The starting design is a 126-residue nanobody with no clear way of sitting on its target, a DNA topoisomerase from Vagococcus (the sequence used may be just one domain). All structures and binding outcomes here are computed predictions, not laboratory measurements.

Target sequence: MTKINFPKGAERYFINHNRWEAVKVMKTLYQSGYRWIARDYESESLMLYNLKPKKYMDISSWGYRESDYNNSMMAESIKNTDITEIRWKNQQPTDLGQFIKDNEVEESEWKRTRI

Starting design: QVQLQESGGGLVMTGGSLRLSCAVSGRTFSIKFMAWFRQAPGKEREFVSGMTWSAGRTYSADSVKDRFTISRDKTKNTVYLQMNSLKPEDTAVYYCAAQLNFASPFYKKEEVYDYWGQGTQVTVSS

Structure prediction before any mutation:
């Protein structure tokens, strides 16, 4: 039985990732230069940024600062609903490197309890 | 990656109506803000109307706010511009623009949009 085929790399936009799957994608994106992660208002996706985003209440979204317009800005997303500590009401974006470290420890322990 | 495709332009009489459509394909789950701009011959491109994708909040230029309505259909990944009570001064090429990867509160500025459509001509005659 064949899986539904997506364009290469498209799965993260359509298939909901559990925490472990999302962290795997985060590691790949971290290697590509992403450093920050946040969640927009009522979004089922995590947004990842290379430069520290700012929270804009008037457009209900995290976004880059005006001073960064001429820099090499990057953004990506991962569909995920179970990482609830990264949420719109957070006053600061989440440091991606620290999040990965915290969840690698938890992932390692988590994997040992799953058979 | 992402493609914006406008449709619905054409020739219409003063007082008439048109509905523009902009179909978005690609990474639709990252849509943050969609907007319509227009450019009349010899003029700068100007903001017409825009909306936040997730929250549905809308913004319109004062010259059109009581006549034009922006909307979206999330299931079709399409944004619309309903243009009523058209005037000759509404004659322009209309462009769909998107903030897909980056959000900015400066939605009237062209440089905050990642992707642009090719444009569709709207001509309003007497």
């Amino acid at each position: 039985m064949t899986k539904i085929n997506f364009p290469k790399g498209a799965e993260r936009y359509f298939i909901n990732h559990n925490r472990w799957e999302a962290v795997k994608v985060m590691k790949t994106l971290y290697q590509s230069g992403y450093r920050w992660i946040a969640r927009d208002y009522e979004s089922e996706s995590l947004m990842l940024y290379n430069l520290k985003p700012k929270k804009y209440m008037d457009i209900s979204s995290w976004g880059y600062r005006e001073s960064d317009y001429n820099n090499s800005m990057m953004a990506e997303s991962i569909k995920n609903t179970d990482i609830t500590e990264i949420r719109w009401k957070n006053q600061q974006p989440t440091d991606l490197g620290q999040f990965i470290k915290d969840n690698e420890v938890e992932e390692s322990e988590w994997k040992r309890t799953r058979i | 990656q992402v493609q914006l495709q406008e449709s619905g332009g054409g020739l219409v009489m003063t007082g008439g109506s048109l509905r523009l459509s902009c179909a978005v394909s690609g990474r639709t789950f990252s849509i943050k803000f969609m907007a319509w701009f227009r450019q009349a011959p010899g003029k700068e491109r100007e903001f017409v109307s825009g909306m936040t994708w997730s929250a549905g909040r809308t913004y319109s230029a004062d010259s059109v706010k009581d006549r034009f309505t922006i909307s979206r259909d999330k299931t079709k990944n399409t944004v619309y511009l309903q243009m009523n009570s058209l005037k000759p001064e509404d004659t322009a090429v209309y462009y769909c623009a998107a903030q897909l990867n980056f959000a900015s509160p400066f939605y009237k500025k062209e440089e905050v949009y990642d992707y642009w459509g090719q444009g569709t001509q709207v001509t309003v005659s007497s």

Numbering runs sequentially along each chain instead of following an antibody scheme. Every substitution is in the binder's recognition loops, CDR1 to CDR3, and each variant is built on and compared with the parent sequence, the best design so far.

The first variant is Lys32Asn, which shortens a CDR1 side chain and removes its charge. Without a settled pose, the lysine has no known partners. The predicted effect on binding is unfavorable. The binder remains unplaced, so no contacts explain why.

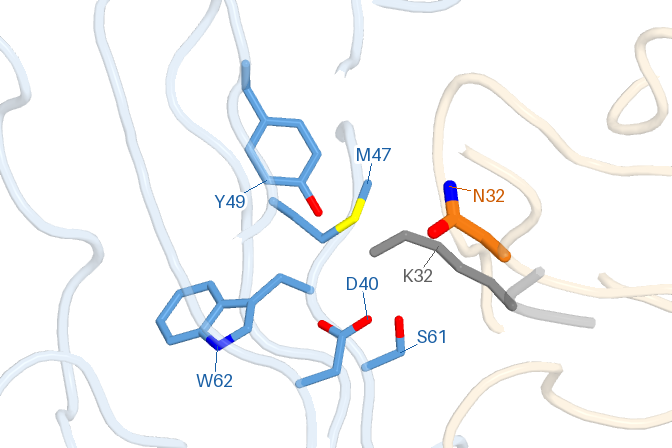
Lys32Asn near target Asp40, Met47 and Trp62, with the old side chain in gray, the new one in orange and target residues in blue. These views use one predicted model apiece and draw its polar contacts as dashes; some don't hold up in repeat predictions, and the text doesn't count them.

Pro105Met replaces a rigid CDR3 proline, also without known partners, with a flexible hydrophobic residue. With it, the binder is expected to bind less tightly. There is still no dependable pose, though the proline may help shape the loop.

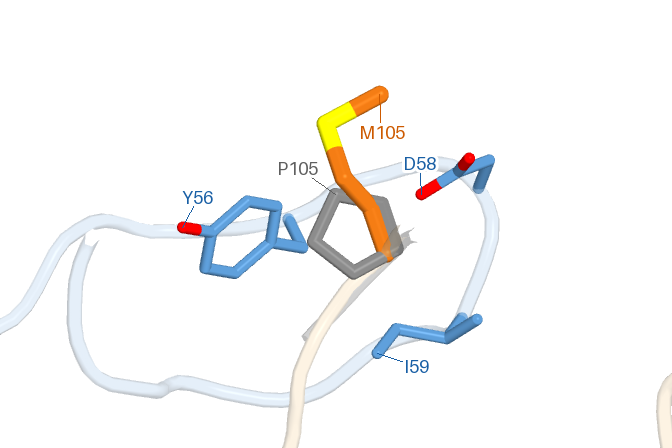
Pro105Met near target Tyr56, Asp58 and Ile59.

Lys32Arg in CDR1 and Thr52Asn in CDR2 come together, on the same unplaced parent. With both, the complex is predicted to form about as readily, and neither is kept. A pose does emerge: Arg32 forms a salt bridge with target Asp40, rests against target Met47 and hydrogen-bonds to the backbone of target Trp62, while Asn52 bonds to the backbone of target Ile59. Plausible contacts alone do not guarantee an improvement.

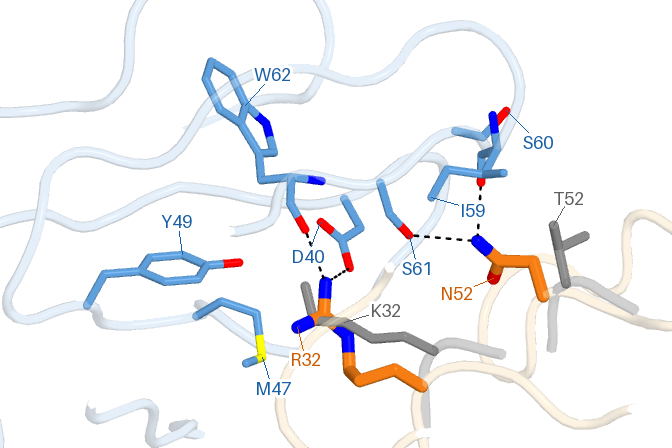
Lys32Arg and Thr52Asn near target Asp40, Met47, Ile59 and Trp62.

Phe102Asp and Phe106Leu replace two CDR3 aromatic rings that have no assigned contacts. This form of the binder is predicted to grip the target far more tightly, and it becomes the parent sequence. Asp102 lies against target Tyr64 and hydrogen-bonds to its backbone, and Leu106 meets target Tyr69. A small polar group probably suits that stretch of backbone better than a ring, although this variant cannot divide the credit between its substitutions.

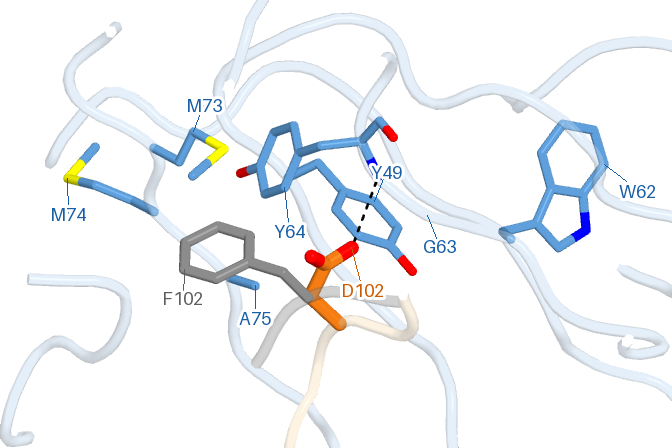
Phe102Asp near target Trp62, Gly63 and Tyr64.

Asp102Asn turns the acid that touches target Tyr64 into a neutral amide of similar size. Predicted binding is stronger, and the substitution is carried forward. Asn102 keeps the packing and the backbone hydrogen bond and also presses against target Gly63, while Leu106 leaves target Tyr69. An uncharged group likely costs less to tuck against the backbone, and an amide can donate hydrogen bonds as well as accept them.

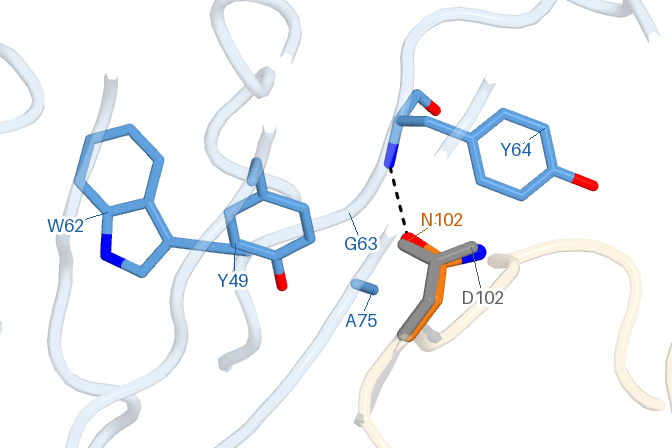
Asp102Asn near target Gly63 and Tyr64.

Gln99Ala trims a CDR3 residue that makes no consistent contact with the target. The computed effect on binding is strongly unfavorable, and the pose becomes uncertain. Interface contacts do not explain this; the glutamine may support the loop from within.

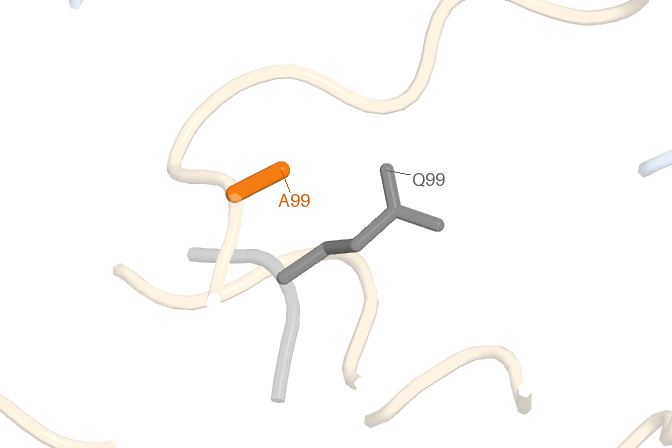
Gln99Ala, with no target residue close enough to be drawn.

Asn101Arg alters a well-connected CDR3 residue. The asparagine sits against target Ala75 and Glu76, hydrogen-bonds to the backbone of target Ala75 and Ser77, and also bonds to that serine's side chain. With arginine, the binder is expected to bind about as tightly, and the parent sequence stays. The pose shifts: Arg101 retains only the packing against target Ala75, and in CDR1, Arg27 leaves target Phe14 and Phe29 leaves target Lys79. The contacts do not show what offsets these losses.

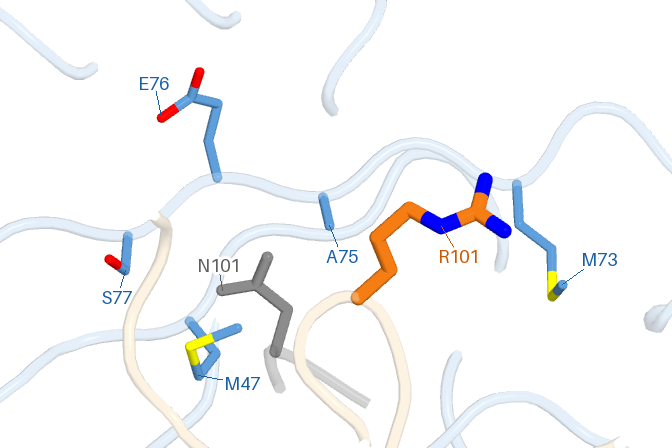
Asn101Arg near target Ala75, Glu76 and Ser77.

Phe29Asp in CDR1 is paired with Arg57Lys in CDR2. Phe29 nestles among target Tyr13, Phe14, Ser77 and Lys79, with a backbone hydrogen bond to target Ser45, and Arg57 bonds to the backbone of target Asp58. If the binder takes both substitutions, its complex is predicted to form less readily. Asp29 still touches target Tyr13 and hydrogen-bonds to target Ser77, but Lys57 only grazes target Asp58. The binder's Arg27, Ser30 and Ser54 lose contacts, while its Phe33 gains one with target Ile59. Putting a charge where a ring met aromatic neighbors is a plausible cause, though it is not tested alone.

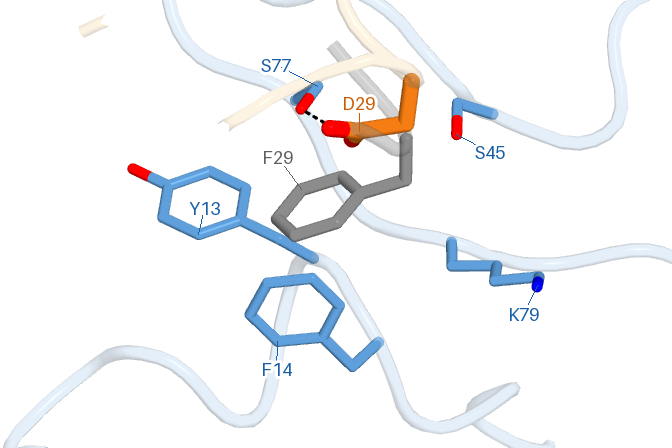
Phe29Asp near target Tyr13, Phe14, Ser77 and Lys79.

Ser104Gly removes a CDR3 side chain that just brushes target Ile59. The glycine form is predicted to grip far less tightly, and it has no reliable pose. So slight a contact hardly accounts for that. Glycine allows many more backbone conformations, so it may loosen the loop.

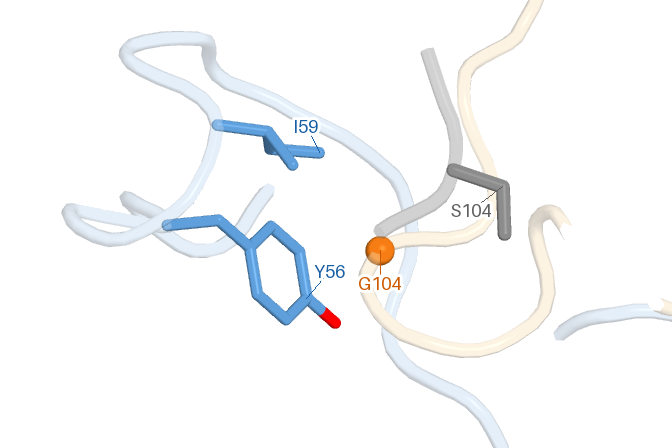
Ser104Gly near target Tyr56 and Ile59.

Another variant combines Ser104Gly with Thr52Ser, which takes a methyl group from a CDR2 residue resting on that same target Ile59. Modelled binding is far weaker, and the binder cannot be placed with confidence. The glycine alone produces a similar loss, so this says little about Thr52Ser.

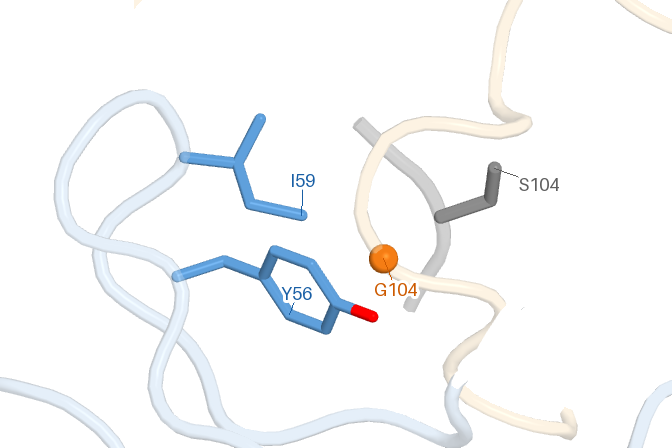
Ser104Gly, from the variant that also carries Thr52Ser, near target Tyr56 and Ile59.

Arg27Leu and Asn101Asp change CDR1 and CDR3 at once. Arg27 leans on target Phe14 and forms a salt bridge with target Glu76, while Asn101 holds the target strand from Ala75 to Ser77. The predicted effect is strongly unfavorable. Leu27 only skims target Ala10 and Phe14, Asp101 scarcely reaches target Met47, Tyr49 and Ala75, and Phe29 comes away from target Phe14 and Lys79. Removing a positive charge and adding a negative one near target Glu76 may both hurt.

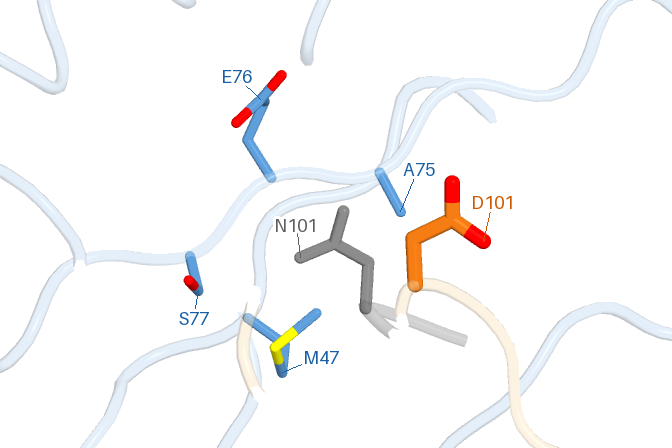
Asn101Asp near target Met47, Ala75, Glu76 and Ser77.

Lys32Glu reverses a CDR1 charge, and Ala103Leu adds bulk in CDR3. In the parent sequence, Lys32 forms a salt bridge with target Asp40, lies along target Met47, and hydrogen-bonds to target Tyr49 and the backbone of target Trp62. Ala103 lightly touches target Tyr56, Ile59 and Ser61 through Gly63. With this pair, the binder is expected to bind far less tightly. No clear pose remains. The glutamate could repel target Asp40, the leucine could be too large for its space, or both.

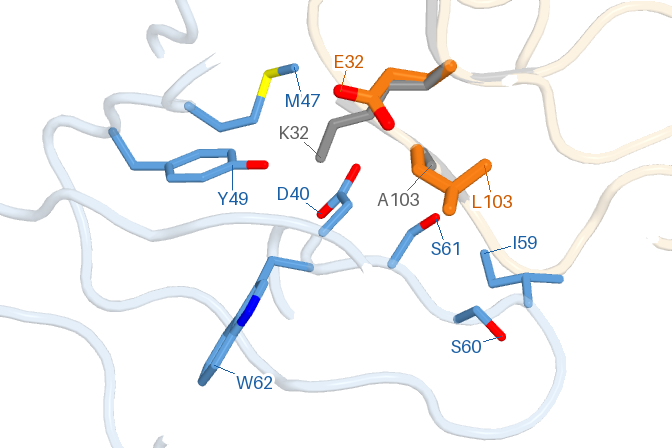
Lys32Glu and Ala103Leu, laid onto the parent's pose, near target Asp40, Met47, Ile59 and Trp62.

Lys32Val and Arg57Lys change the lysine that pairs with target Asp40 and the arginine that bonds to the backbone of target Asp58. If the binder undergoes both, its complex is predicted to form more readily, and this becomes the parent sequence. Val32 keeps only the packing against target Met47, Lys57 preserves the backbone bond, and Arg27 loses touch with target Phe14. A partly buried salt bridge may barely repay the cost of shedding water, so a compact hydrophobic residue could serve better, an advantage that asparagine and glutamate would lack. Neither substitution is isolated, however.

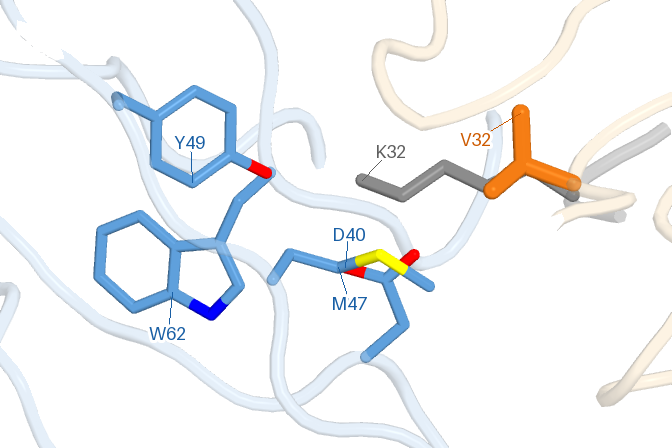
Lys32Val near target Asp40, Met47, Tyr49 and Trp62.

On this parent, Asn101Arg and Ser104Gly replace the asparagine bonded to target Ala75 and Ser77 and the serine bordering target Ile59. This form is predicted to hold the target far less tightly, and its placement is unresolved. Given how each substitution behaves alone in the previous parent, the glycine is the likelier cause.

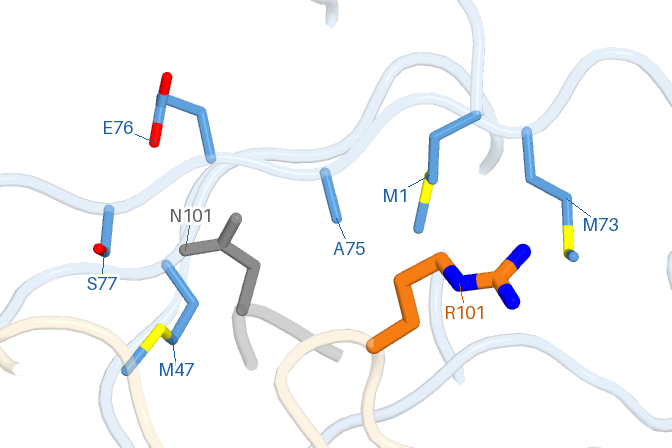
Asn101Arg, with the variant laid onto the parent's pose, near target Ala75, Glu76 and Ser77.

Asn101Arg with Asn102Phe enlarges both neighboring asparagines, which bond to the target backbone at Ala75, Ser77 and Tyr64. Computed binding is far weaker, with no settled pose. Bulky residues probably struggle to reproduce those close polar contacts, though the pair alone cannot show which substitution matters more.

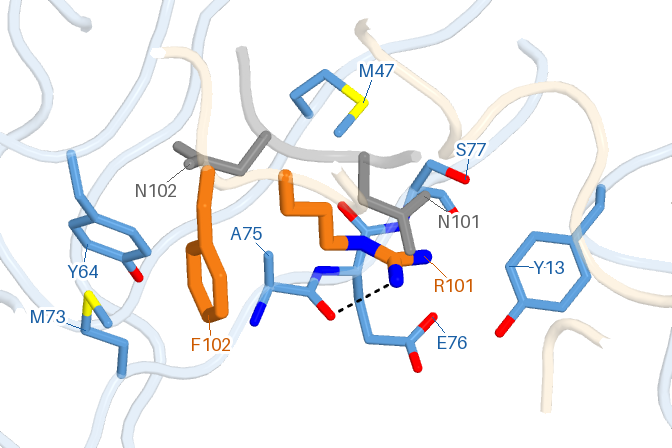
Asn101Arg and Asn102Phe near target Tyr64, Ala75, Glu76 and Ser77.

Asn102Glu puts a longer, charged side chain where the amide meets target Tyr64. Its predicted effect on binding is strongly unfavorable, and the pose is no longer well defined. Aspartate carries the same charge yet supports a pose in an earlier parent, which suggests that the extra length matters.

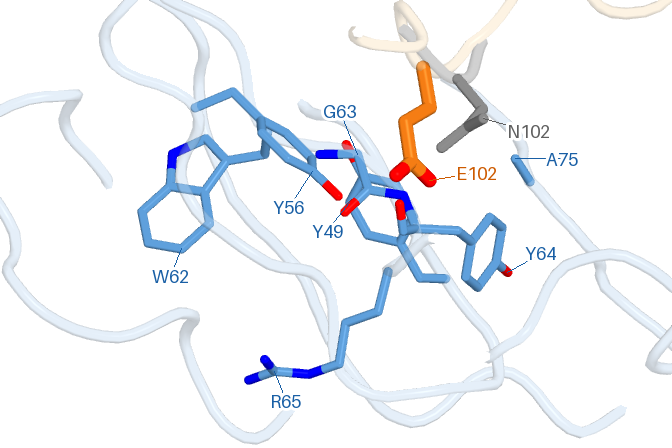
Asn102Glu, laid onto the parent's pose, near target Trp62, Gly63 and Tyr64.

Ser104Gly and Leu106Tyr alter the CDR3 serine beside target Ile59 and the leucine that now rests on target Glu66. With them, the binder is expected to bind far less tightly. It lacks a trustworthy pose, like the other variants containing Gly104, so the tyrosine's own effect is unknown.

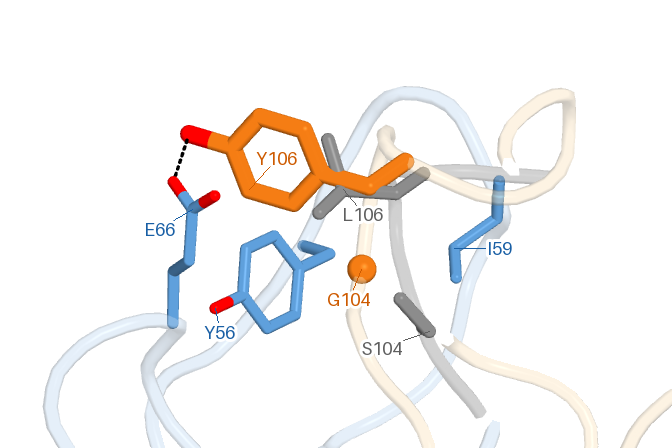
Ser104Gly and Leu106Tyr near target Tyr56, Ile59 and Glu66.

Asn102Phe, by itself, restores the original ring in place of the amide bonded to target Tyr64. With this substitution, the complex is predicted to form far less readily. The binder loses its defined pose even with Asn101 and Leu106 present, supporting the inference that position 102 needs a short side chain able to hydrogen-bond.

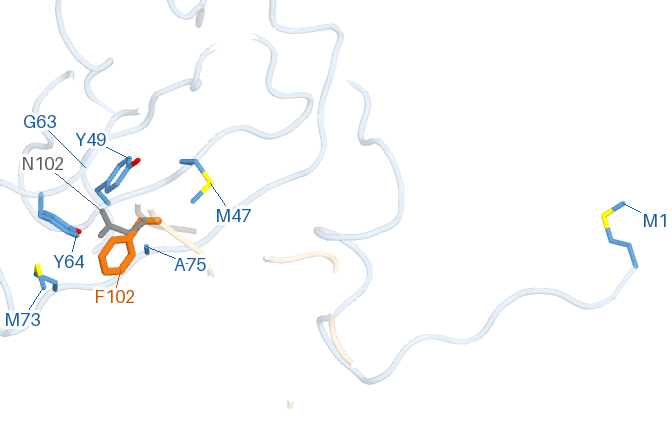
Asn102Phe near target Tyr49, Gly63, Tyr64 and Ala75.

The best design overall carries Lys32Val, Arg57Lys, Phe102Asn and Phe106Leu. It is predicted to bind far better than the starting design, and its interface is modelled with confidence.

Final design: QVQLQESGGGLVMTGGSLRLSCAVSGRTFSIVFMAWFRQAPGKEREFVSGMTWSAGKTYSADSVKDRFTISRDKTKNTVYLQMNSLKPEDTAVYYCAAQLNNASPLYKKEEVYDYWGQGTQVTVSS

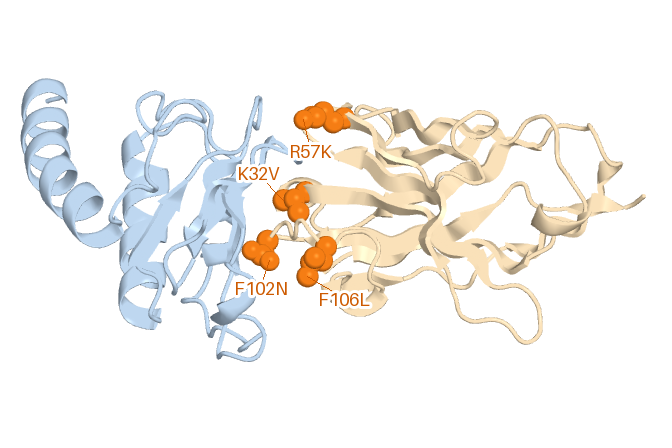
The whole final complex, with the target in pale blue, the binder in pale orange and side chains that differ from the start as orange spheres.

Against this target, the predictions favor a CDR3 that presents short, neutral, polar side chains to the target's backbone. Asparagine is the best residue tried at binder position 102, facing target Tyr64, with aspartate behind it and glutamate and phenylalanine far behind. Asn101 bonds to the strand at target Ala75 and Ser77, although arginine on its own is tolerated there. Gln99 and Ser104 are favored despite making little contact, perhaps because they maintain the loop's shape.

Around that center, the favored design relies on hydrophobic packing: Phe29 against target Phe14, Ile15 and Lys79, Val32 against target Met47, and Thr52, Tyr59, Pro105 and Tyr107 around target Ile59. Leu106 rests on target Glu66. Polar links complete the interface, with Arg27 pairing with target Glu76, Ser30 bonding to target Ser77, and Lys57 and Tyr59 bonding to the backbone of target Asp58.

The predictions most clearly disfavor long or bulky residues at binder position 102, glycine at 104 and alanine at 99. They also argue against acidic residues at 29, 32 and 101, though less firmly, because each appears only alongside another substitution.